Target, a thioredoxin-dependent peroxiredoxin from Methanomassiliicoccales: MARFEIGDVAPDFTLPSTNGRDFNLYKELEKGPVMVNFYVGDFGINCYNYLVKFIERYGEMADAGIRLIGVNPDSADSHKKWKERLNAPFDFLFDEDKKVSTEYDAIVGPGHMISGFTNRELYLVGKDKRIRYIWRADVPKTLPDFDEVLEGAKKGLALQF

Starting binder, a nanobody: EVQLVESGGGLVQPGGSLRLSCAASGFTISSYSMSWVRQAPGKGLEWIGRIRKDGSTKYNPSLQSLVTISRDNSKNTLYLQMNSLRAEDTATYYCARQSSYNSYGFAYWGQGTTVTVSS

A model of the two together, with the target as the first chain:
């Protein structure tokens, strides 16, 4: 199965959220584009390091109309503590059975030290349900740069499909 | 240094055909997903289609009967074949490369080549 590319229709999903309500991707897209952030694990030092920068500058992402959400298989209790630790202005979704992460081909394969974890990947989905921007880590230590992600996201949103 | 240079634009009559070229340098064209995008005067950027590393293509459904993307790896060149051209196809046409290995946006663009369809 081929990995998703820019212009592909993003699969819909519904997951419970740290805000106490279910998050349905297609319904939320009616409000604007969503950046789906698959990440390795709550309390991971690498996840902390880049997310602190994203949170610090989240106002720039919000000004571009982009809402960020985090996704990985950690528990609801873990996500609530993680959101608190980061002081994040966005929510985290509970993908405990890994169904959504697997459908997006975001689960790290065998032969890797983080095999079975969610890879660090970002998918910007536009209101038309099409993927407008993708960022993917190639190795566990590769972290997204905020400027690169924001500029790529803005360019992706400017395209018509 | 990554460079993309489009060529082959010009004036064409309605119903005509045109093949645009995008000469790539600084990278191997078959190692990245490549796209064609166009912008008609006063309009937004419209995605035309892309060719993957494996050579497979996908097109904007509104254009797919009119366009074909191909490449010649030996010349490091991307092509856009356009048929049955109409006045509405008047635009500047750009080729674009995937930004980097990790970033799947379009950071590298050519300067474009202008196609004018006029009777």
């Amino acid at each position: 199965m081929a990995r998703f590319e820019i212009g592909d229709v993003a699969p819909d999903f519904t997951l419970p959220s740290t805000n106490g309500r279910d998050f349905n991707l297609y319904k939320e897209l009616e409000k604007g584009p969503v950046m789906v952030n698959f990440y390795v694990g709550d309390f991971g030092i690498n996840c902390y390091n880049y997310l602190v920068k994203f949170i610090e500058r989240y106002g720039e992402m919000a000004d571009a109309g982009i809402r960020l959400i985090g996704v990985n298989p950690d528990s609801a209790d873990s996500h609530k503590k993680w959101k608190e630790r980061l002081n994040a202005p966005f929510d985290f979704l509970f993908d405990e059975d890994k169904k959504v992460s697997t459908e997006y081909d975001a689960i790290v394969g065998p032969g890797h030290m983080i095999s079975g974890f969610t890879n660090r990947e970002l998918y910007l989905v536009g209101k038309d349900k099409r993927i407008r921007y993708i960022w993917r880590a190639d190795v566990p230590k590769t972290l997204p740069d905020f400027d690169e992600v924001l500029e790529g996201a803005k360019k992706g949103l400017a395209l018509q499909f | 240094e990554v460079q993309l240079v489009e060529s082959g634009g010009g004036l064409v009559q309605p119903g005509g055909s045109l093949r645009l070229s995008c000469a790539a340098s600084g990278f191997t064209i078959s190692s990245y997903s490549m796209s064609w995008v166009r912008q008609a005067p006063g309009k937004g950027l419209e995605w035309i289609g892309r060719i993957r590393k494996d050579g497979s293509t996908k097109y904007n459904p509104s254009l797919q009967s009119l366009v074909t993307i191909s490449r010649d790896n030996s010349k490091n060149t991307l092509y856009l074949q356009m048929n049955s051209l109409r006045a509405e196809d008047t635009a500047t046409y750009y080729c674009a490369r995937q930004s980097s290995y990790n970033s799947y946006g379009f950071a590298y663009w050519g300067q474009g080549t202008t196609v004018t369809v006029s009777s």

The site centres on the target strand from Tyr133 to Arg136, which the binder's CDR3 meets backbone to backbone through Asn102 and Tyr104. In CDR2, Arg50 and Arg52 form salt bridges with target Glu5, and Lys58 with target Asp8. The framework rests against target Leu159, Gln160 and Phe161. Numbering runs sequentially along each chain and follows no antibody scheme. All structures and binding outcomes here come from computation, not measurement.

How would Y101R with N102I change the starting binder's interaction with the target? It is predicted to weaken it, so the start remains the working design. Binder Tyr101 only grazes target Asp138, but Asn102 lies against target Trp135 and Arg136 and hydrogen-bonds to Asp138 and the Arg136 backbone. Isoleucine has no side-chain hydrogen bonds to offer, a plausible cost, though the mutant cannot be placed reliably enough to tell.

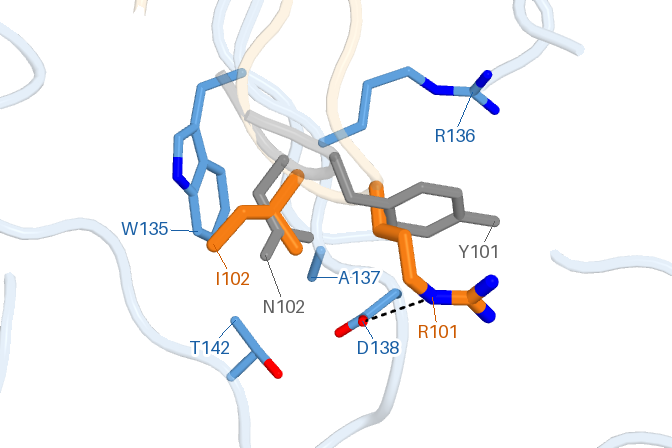
N102I and Y101R, with old side chains in gray, new ones in orange, and target residues including Trp135, Arg136 and Asp138 in blue. In every panel, a dashed line is a polar contact in that particular model; only those that persist from model to model count as bonds in the text.

Does R50K with R52W hurt binding? Yes, predicted binding suffers badly. Both CDR2 arginines pair with target Glu5 beforehand, and the mutant has no dependable bound structure. Lysine keeps the charge with less reach, while tryptophan is bulky and neutral, so together they probably suit this acidic loop less well.

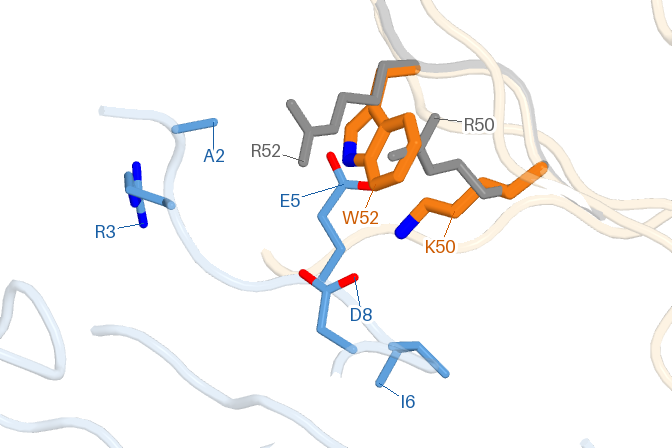
R50K and R52W, laid onto the working design's pose near target Glu5, Ile6 and Asp8.

True or false: would Y101G with G105Y cost the binder some binding? False; the predicted gain is large, and this becomes the working design. Binder Gly105 hardly reaches target Tyr133 and Ile134, whereas Tyr105 packs against Tyr133 and the target helix at Gly152 and Lys155. A helix glycine has no side chain, which can leave room for a flat ring. Binder Gly101 makes no lasting contact, while Ser103 gains a hydrogen bond to target Glu148 and Trp47 meets target Leu159. The new ring is the likelier contributor, but neither mutation is tested alone.

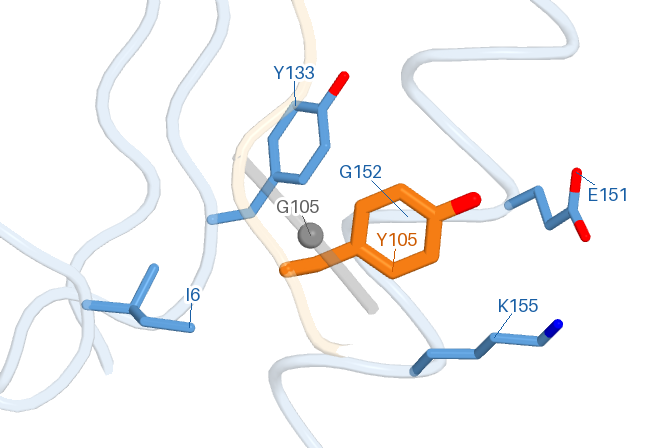
G105Y beside target Tyr133, Gly152 and Lys155.

How should the mutant with R52F and N102I rank against the working design? Far below it in predicted binding. Phenylalanine cannot replace binder Arg52's salt bridge to target Glu5, nor isoleucine the side-chain hydrogen bonds of binder Asn102. Either loss could matter, and the mutant's position on the target is uncertain.

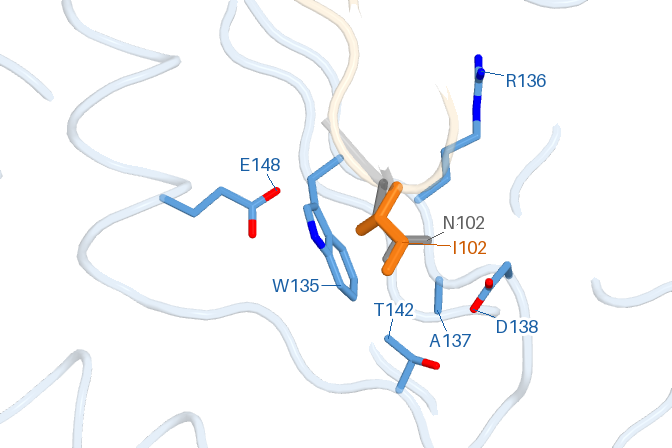
N102I near target Trp135, Arg136 and Asp138.

How would N102R with S103I change the interaction? It is expected to weaken it greatly. Binder Ser103 fits against target Tyr133 and Glu148 and hydrogen-bonds to both. Isoleucine removes that hydroxyl, and arginine puts a long positive side chain near target Arg136. No trustworthy complex emerges, so lost bonds and charge repulsion are only inferences.

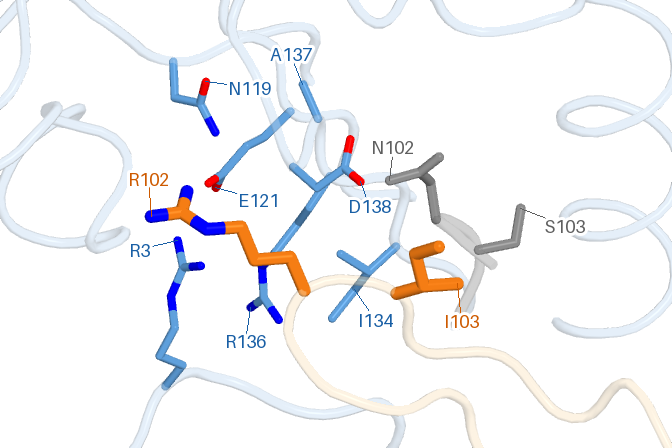
N102R and S103I, overlaid on the working design's pose with target Ile134, Arg136 and Asp138.

Does combining R50T, S100D and S103T hurt binding? Yes, severely in the prediction, which leaves the new contacts unresolved. Threonine cannot keep binder Arg50's salt bridge with target Glu5. Binder Ser100 just brushes target Glu148, so an aspartate there may bring like charges together. Thr103 keeps the binder's hydroxyl but adds a methyl group that may fit poorly.

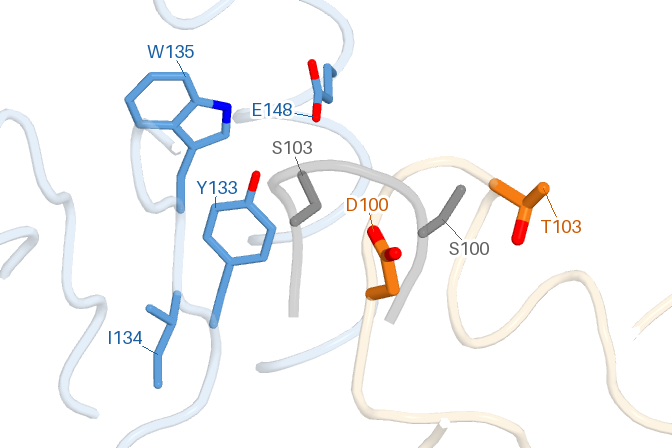
S100D and S103T, laid onto the working design's pose beside target Tyr133, Trp135 and Glu148.

Is it true that N102S with Y105G would cost binding? True, much of the predicted binding is lost. Glycine removes the binder's ring from target Tyr133, Gly152 and Lys155, and serine may be too short to reach target Asp138 as asparagine does. This reasoning rests on the old contacts, since the mutant settles into no clear arrangement.

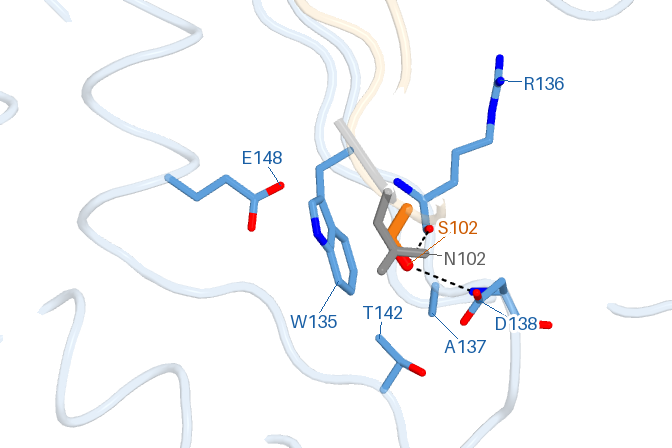
N102S with target Trp135, Arg136 and Asp138.

Where should the mutant with Y104L, Y105W and F106S rank? Far below the working design in modelled binding, with no reliable placement. Binder Tyr104 lies against target Ile6, Ile134 and Arg136, Tyr105 against the helix, and Phe106 against target Ile6 and Leu159. Shrinking the outer side chains while enlarging the middle one probably spoils this largely hydrophobic fit.

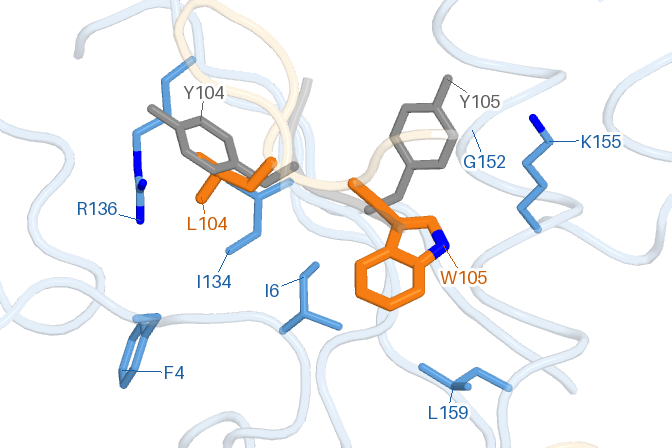
Y104L and Y105W among target Ile6, Ile134, Gly152 and Lys155.

What would N102H, S103Y and Y104D do to the interaction? They are predicted to weaken it sharply. These binder positions run along the target strand, supplying both hydrogen bonds and packing. The new geometry is unclear, but tyrosine may crowd the space serine occupies, and aspartate brings a charge toward nonpolar target Ile6 and Ile134.

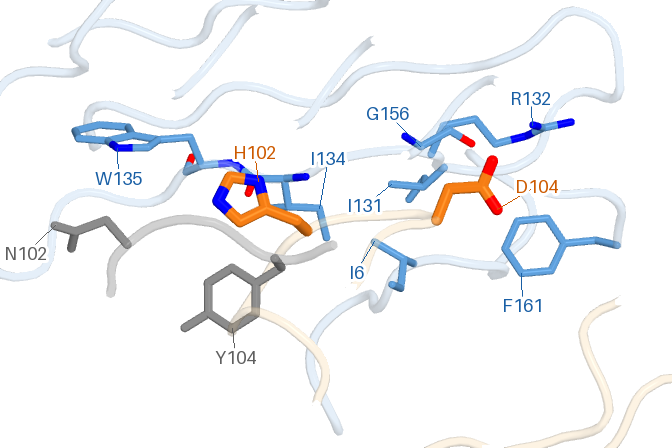
N102H and Y104D, superposed on the working design's pose with target Ile6, Ile134 and Trp135.

Does N102E with S103Y hurt binding? Yes, the computed loss is large. Glutamate puts an acid where binder Asn102 hydrogen-bonds to acidic target Asp138, and tyrosine again replaces the small serine beside target Tyr133 and Glu148. Repulsion and crowding are reasonable suspects, although there is no firm structure to check them against.

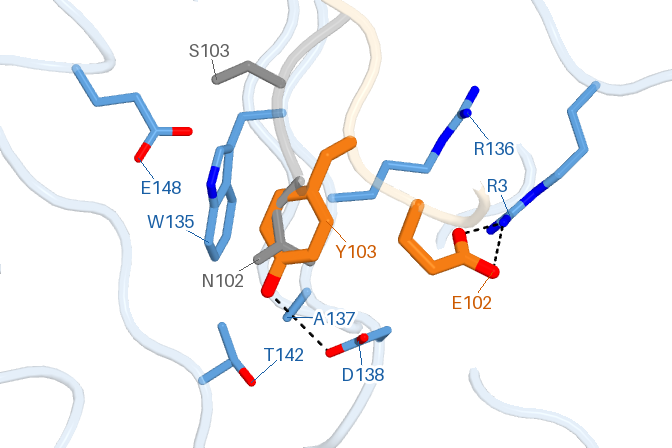
N102E and S103Y near target Trp135, Asp138 and Glu148.

True or false: would R52N, Q98L and Y104W together cost binding? True, and a great deal is predicted to go. Binder Asn52 only skims target Glu5, without the salt bridge. Binder Trp104 keeps its backbone bond and packing with target Ile134 but loses Ile6 and Arg136, and Ser103 loses its bond to target Glu148. Gains such as binder Leu98 against target Ile6 and binder Arg50 pairing with target Asp8 apparently do not compensate.

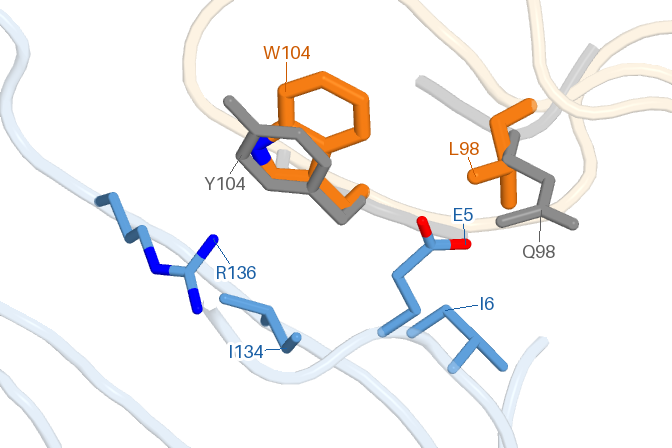
Q98L and Y104W with target Glu5, Ile6, Ile134 and Arg136.

How should the mutant with S33I and R52F rank? Far below the working design in predicted binding. Binder Ser33, in CDR1, lightly touches target Glu5 and Arg52 pairs with it, but neither replacement holds a stable contact. Binder Trp47 also slips off target Leu159. Nonpolar side chains seem a poor match for the acidic loop.

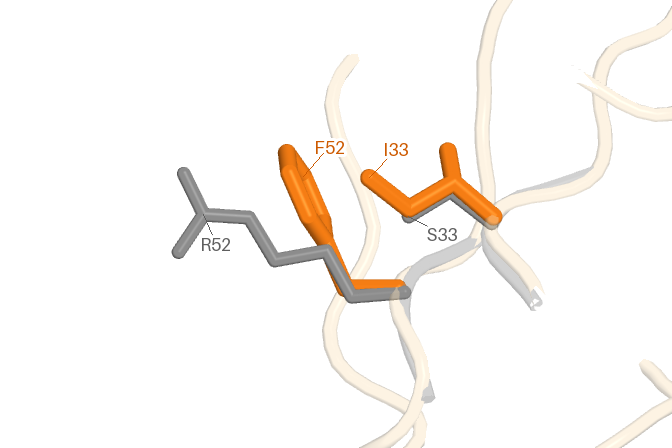
S33I and R52F, with the old binder laid onto the new pose and no target residue close enough to draw.

How would M34I, N102W and F106L change the interaction? They are predicted to strengthen it, and all three enter the working design. Binder Trp102 keeps the backbone bond to target Arg136 and trades asparagine's side-chain bonds for packing across target Trp135 to Asp138 and Thr142. A broad ring may therefore stand in for polar contacts. Binder Leu106 gives up target Ile6 but stays on Leu159, now joined by binder Trp109, and Lys58 gains a salt bridge to target Glu5. Position 34 in CDR1 has no steady contact before or after, and the credit cannot be divided.

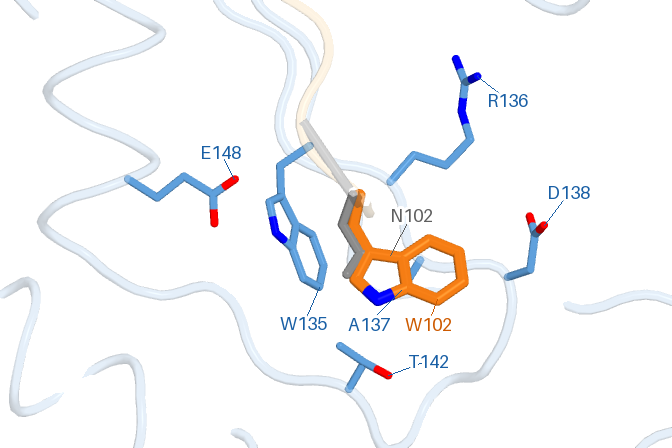
N102W beside target Trp135, Arg136, Ala137, Asp138 and Thr142.

Does Y104R with Y105W hurt binding? Yes, modelled binding falls steeply. Binder Arg104 retains the backbone bond to target Ile134 but loses tyrosine's packing there, while Trp105 touches the same target residues as Tyr105. Binder Ser103 also loses its bond to target Glu148. The contacts point more toward position 104, without clearing the larger ring at 105.

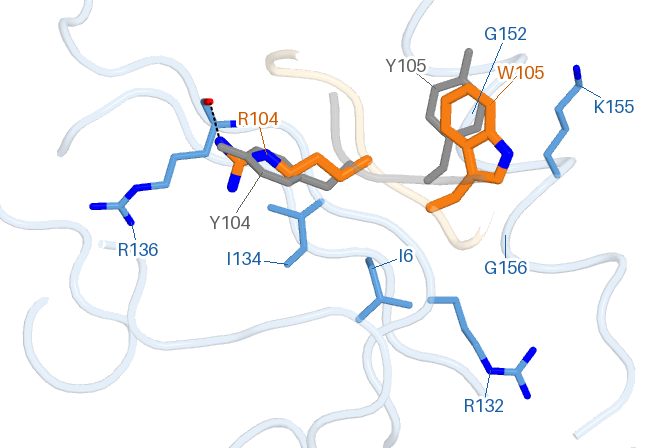
Y104R and Y105W near target Ile134, Arg136, Gly152 and Lys155.

Is it true that R52Y with Y105T would cost binding? True, the expected loss is heavy, and no convincing complex is found. Tyrosine lacks the charge that binder Arg52 offers target Glu5, and threonine is probably too small to span target Tyr133 and the helix as the ring does.

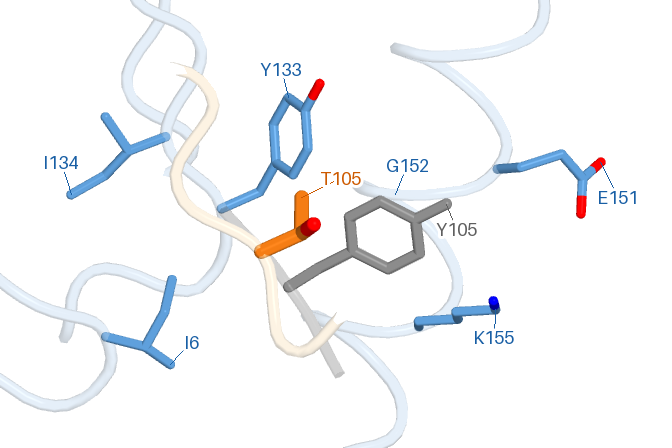
Y105T with target Tyr133, Gly152 and Lys155.

Where should the mutant with S56I and W102N rank? Above the working design in predicted binding, so it takes over. Binder Asn102 recovers its hydrogen bonds to target Asp138 and the Arg136 backbone, and Tyr104 again leans on target Arg136. Position 56 in CDR2 makes no steady contact either way, and binder Arg52 and Lys58 lose their salt bridges to target Glu5. The contacts explain the gain only partly, and the paired change does not show that asparagine alone beats tryptophan.

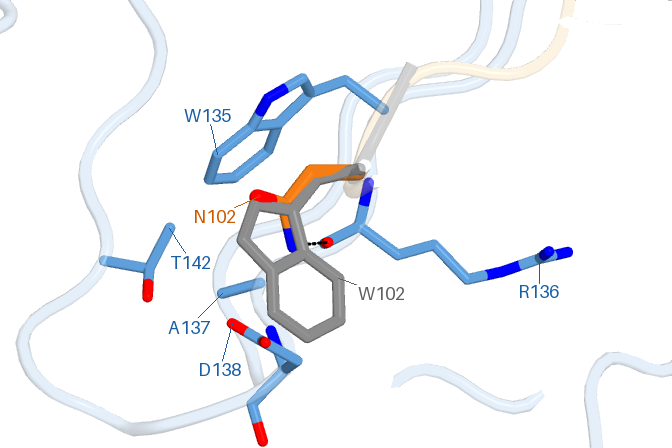
W102N beside target Trp135, Arg136 and Asp138.

How would K53R, N102S and Y105G change the interaction? They are predicted to weaken it greatly. Binder position 53 has no lasting contact with either side chain. Ser102 keeps its bonds to the target Arg136 backbone but misses Asp138, Gly105 abandons the packing against target Tyr133 and the helix, and binder Trp109 leaves target Leu159. The two CDR3 mutations are the likely cause.

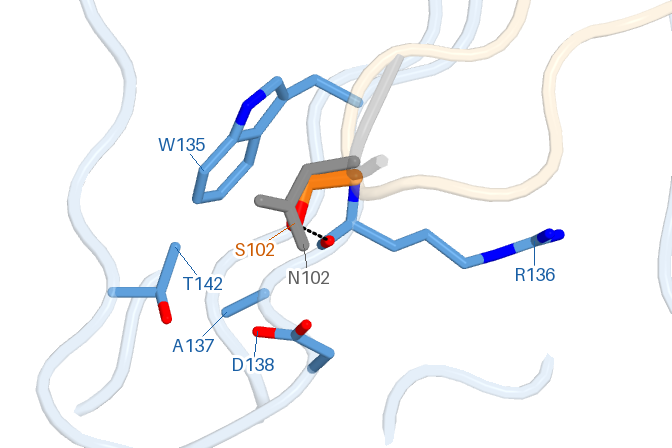
N102S near target Trp135, Arg136 and Asp138.

The best design overall carries M34I, S56I, Y101G, G105Y and F106L, and is predicted to bind far better than the start, with a confidently modelled interface.

Its sequence: EVQLVESGGGLVQPGGSLRLSCAASGFTISSYSISWVRQAPGKGLEWIGRIRKDGITKYNPSLQSLVTISRDNSKNTLYLQMNSLRAEDTATYYCARQSSGNSYYLAYWGQGTTVTVSS

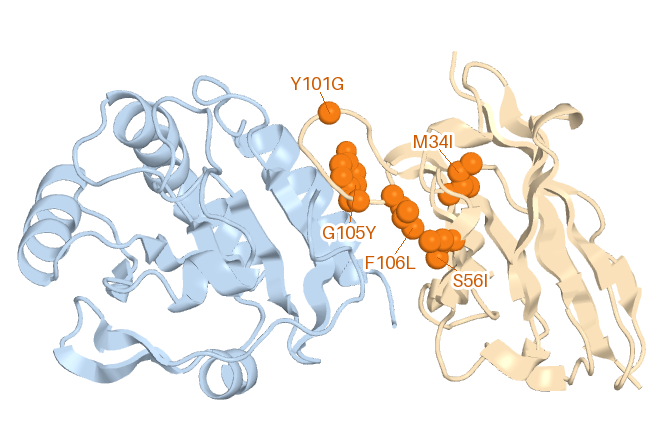
The whole final complex, with the target pale blue, the binder pale orange and side chains that differ from the start as orange spheres.

Against this target, the predictions favor a CDR3 that hydrogen-bonds to the backbone of target Ile134 and Arg136 and covers the surface on either side. They favor a small hydroxyl residue, serine, at binder position 103 for target Tyr133 and Glu148, tyrosine at 104 over target Ile134, and tyrosine at 105 against target Tyr133, Gly152 and Lys155. Binder position 102 does well with asparagine's hydrogen bonds or tryptophan's broad packing, and 106 with leucine or phenylalanine against target Leu159. Around this core, framework Val37, Leu45, Trp47 and Trp109 hold the target's C-terminal residues, while positive binder Arg50 and Lys58 meet target Glu5 and Asp8. Every mutant replacing binder Arg52 fares worse, although its salt bridge is absent from the best design.

The predictions disfavor stripping positive charge from CDR2, placing acids near target Asp138 or Glu148, enlarging binder Ser103, and replacing either tyrosine at 104 or 105, even with tryptophan. Because every mutant combines mutations, each of these preferences is an inference across the series.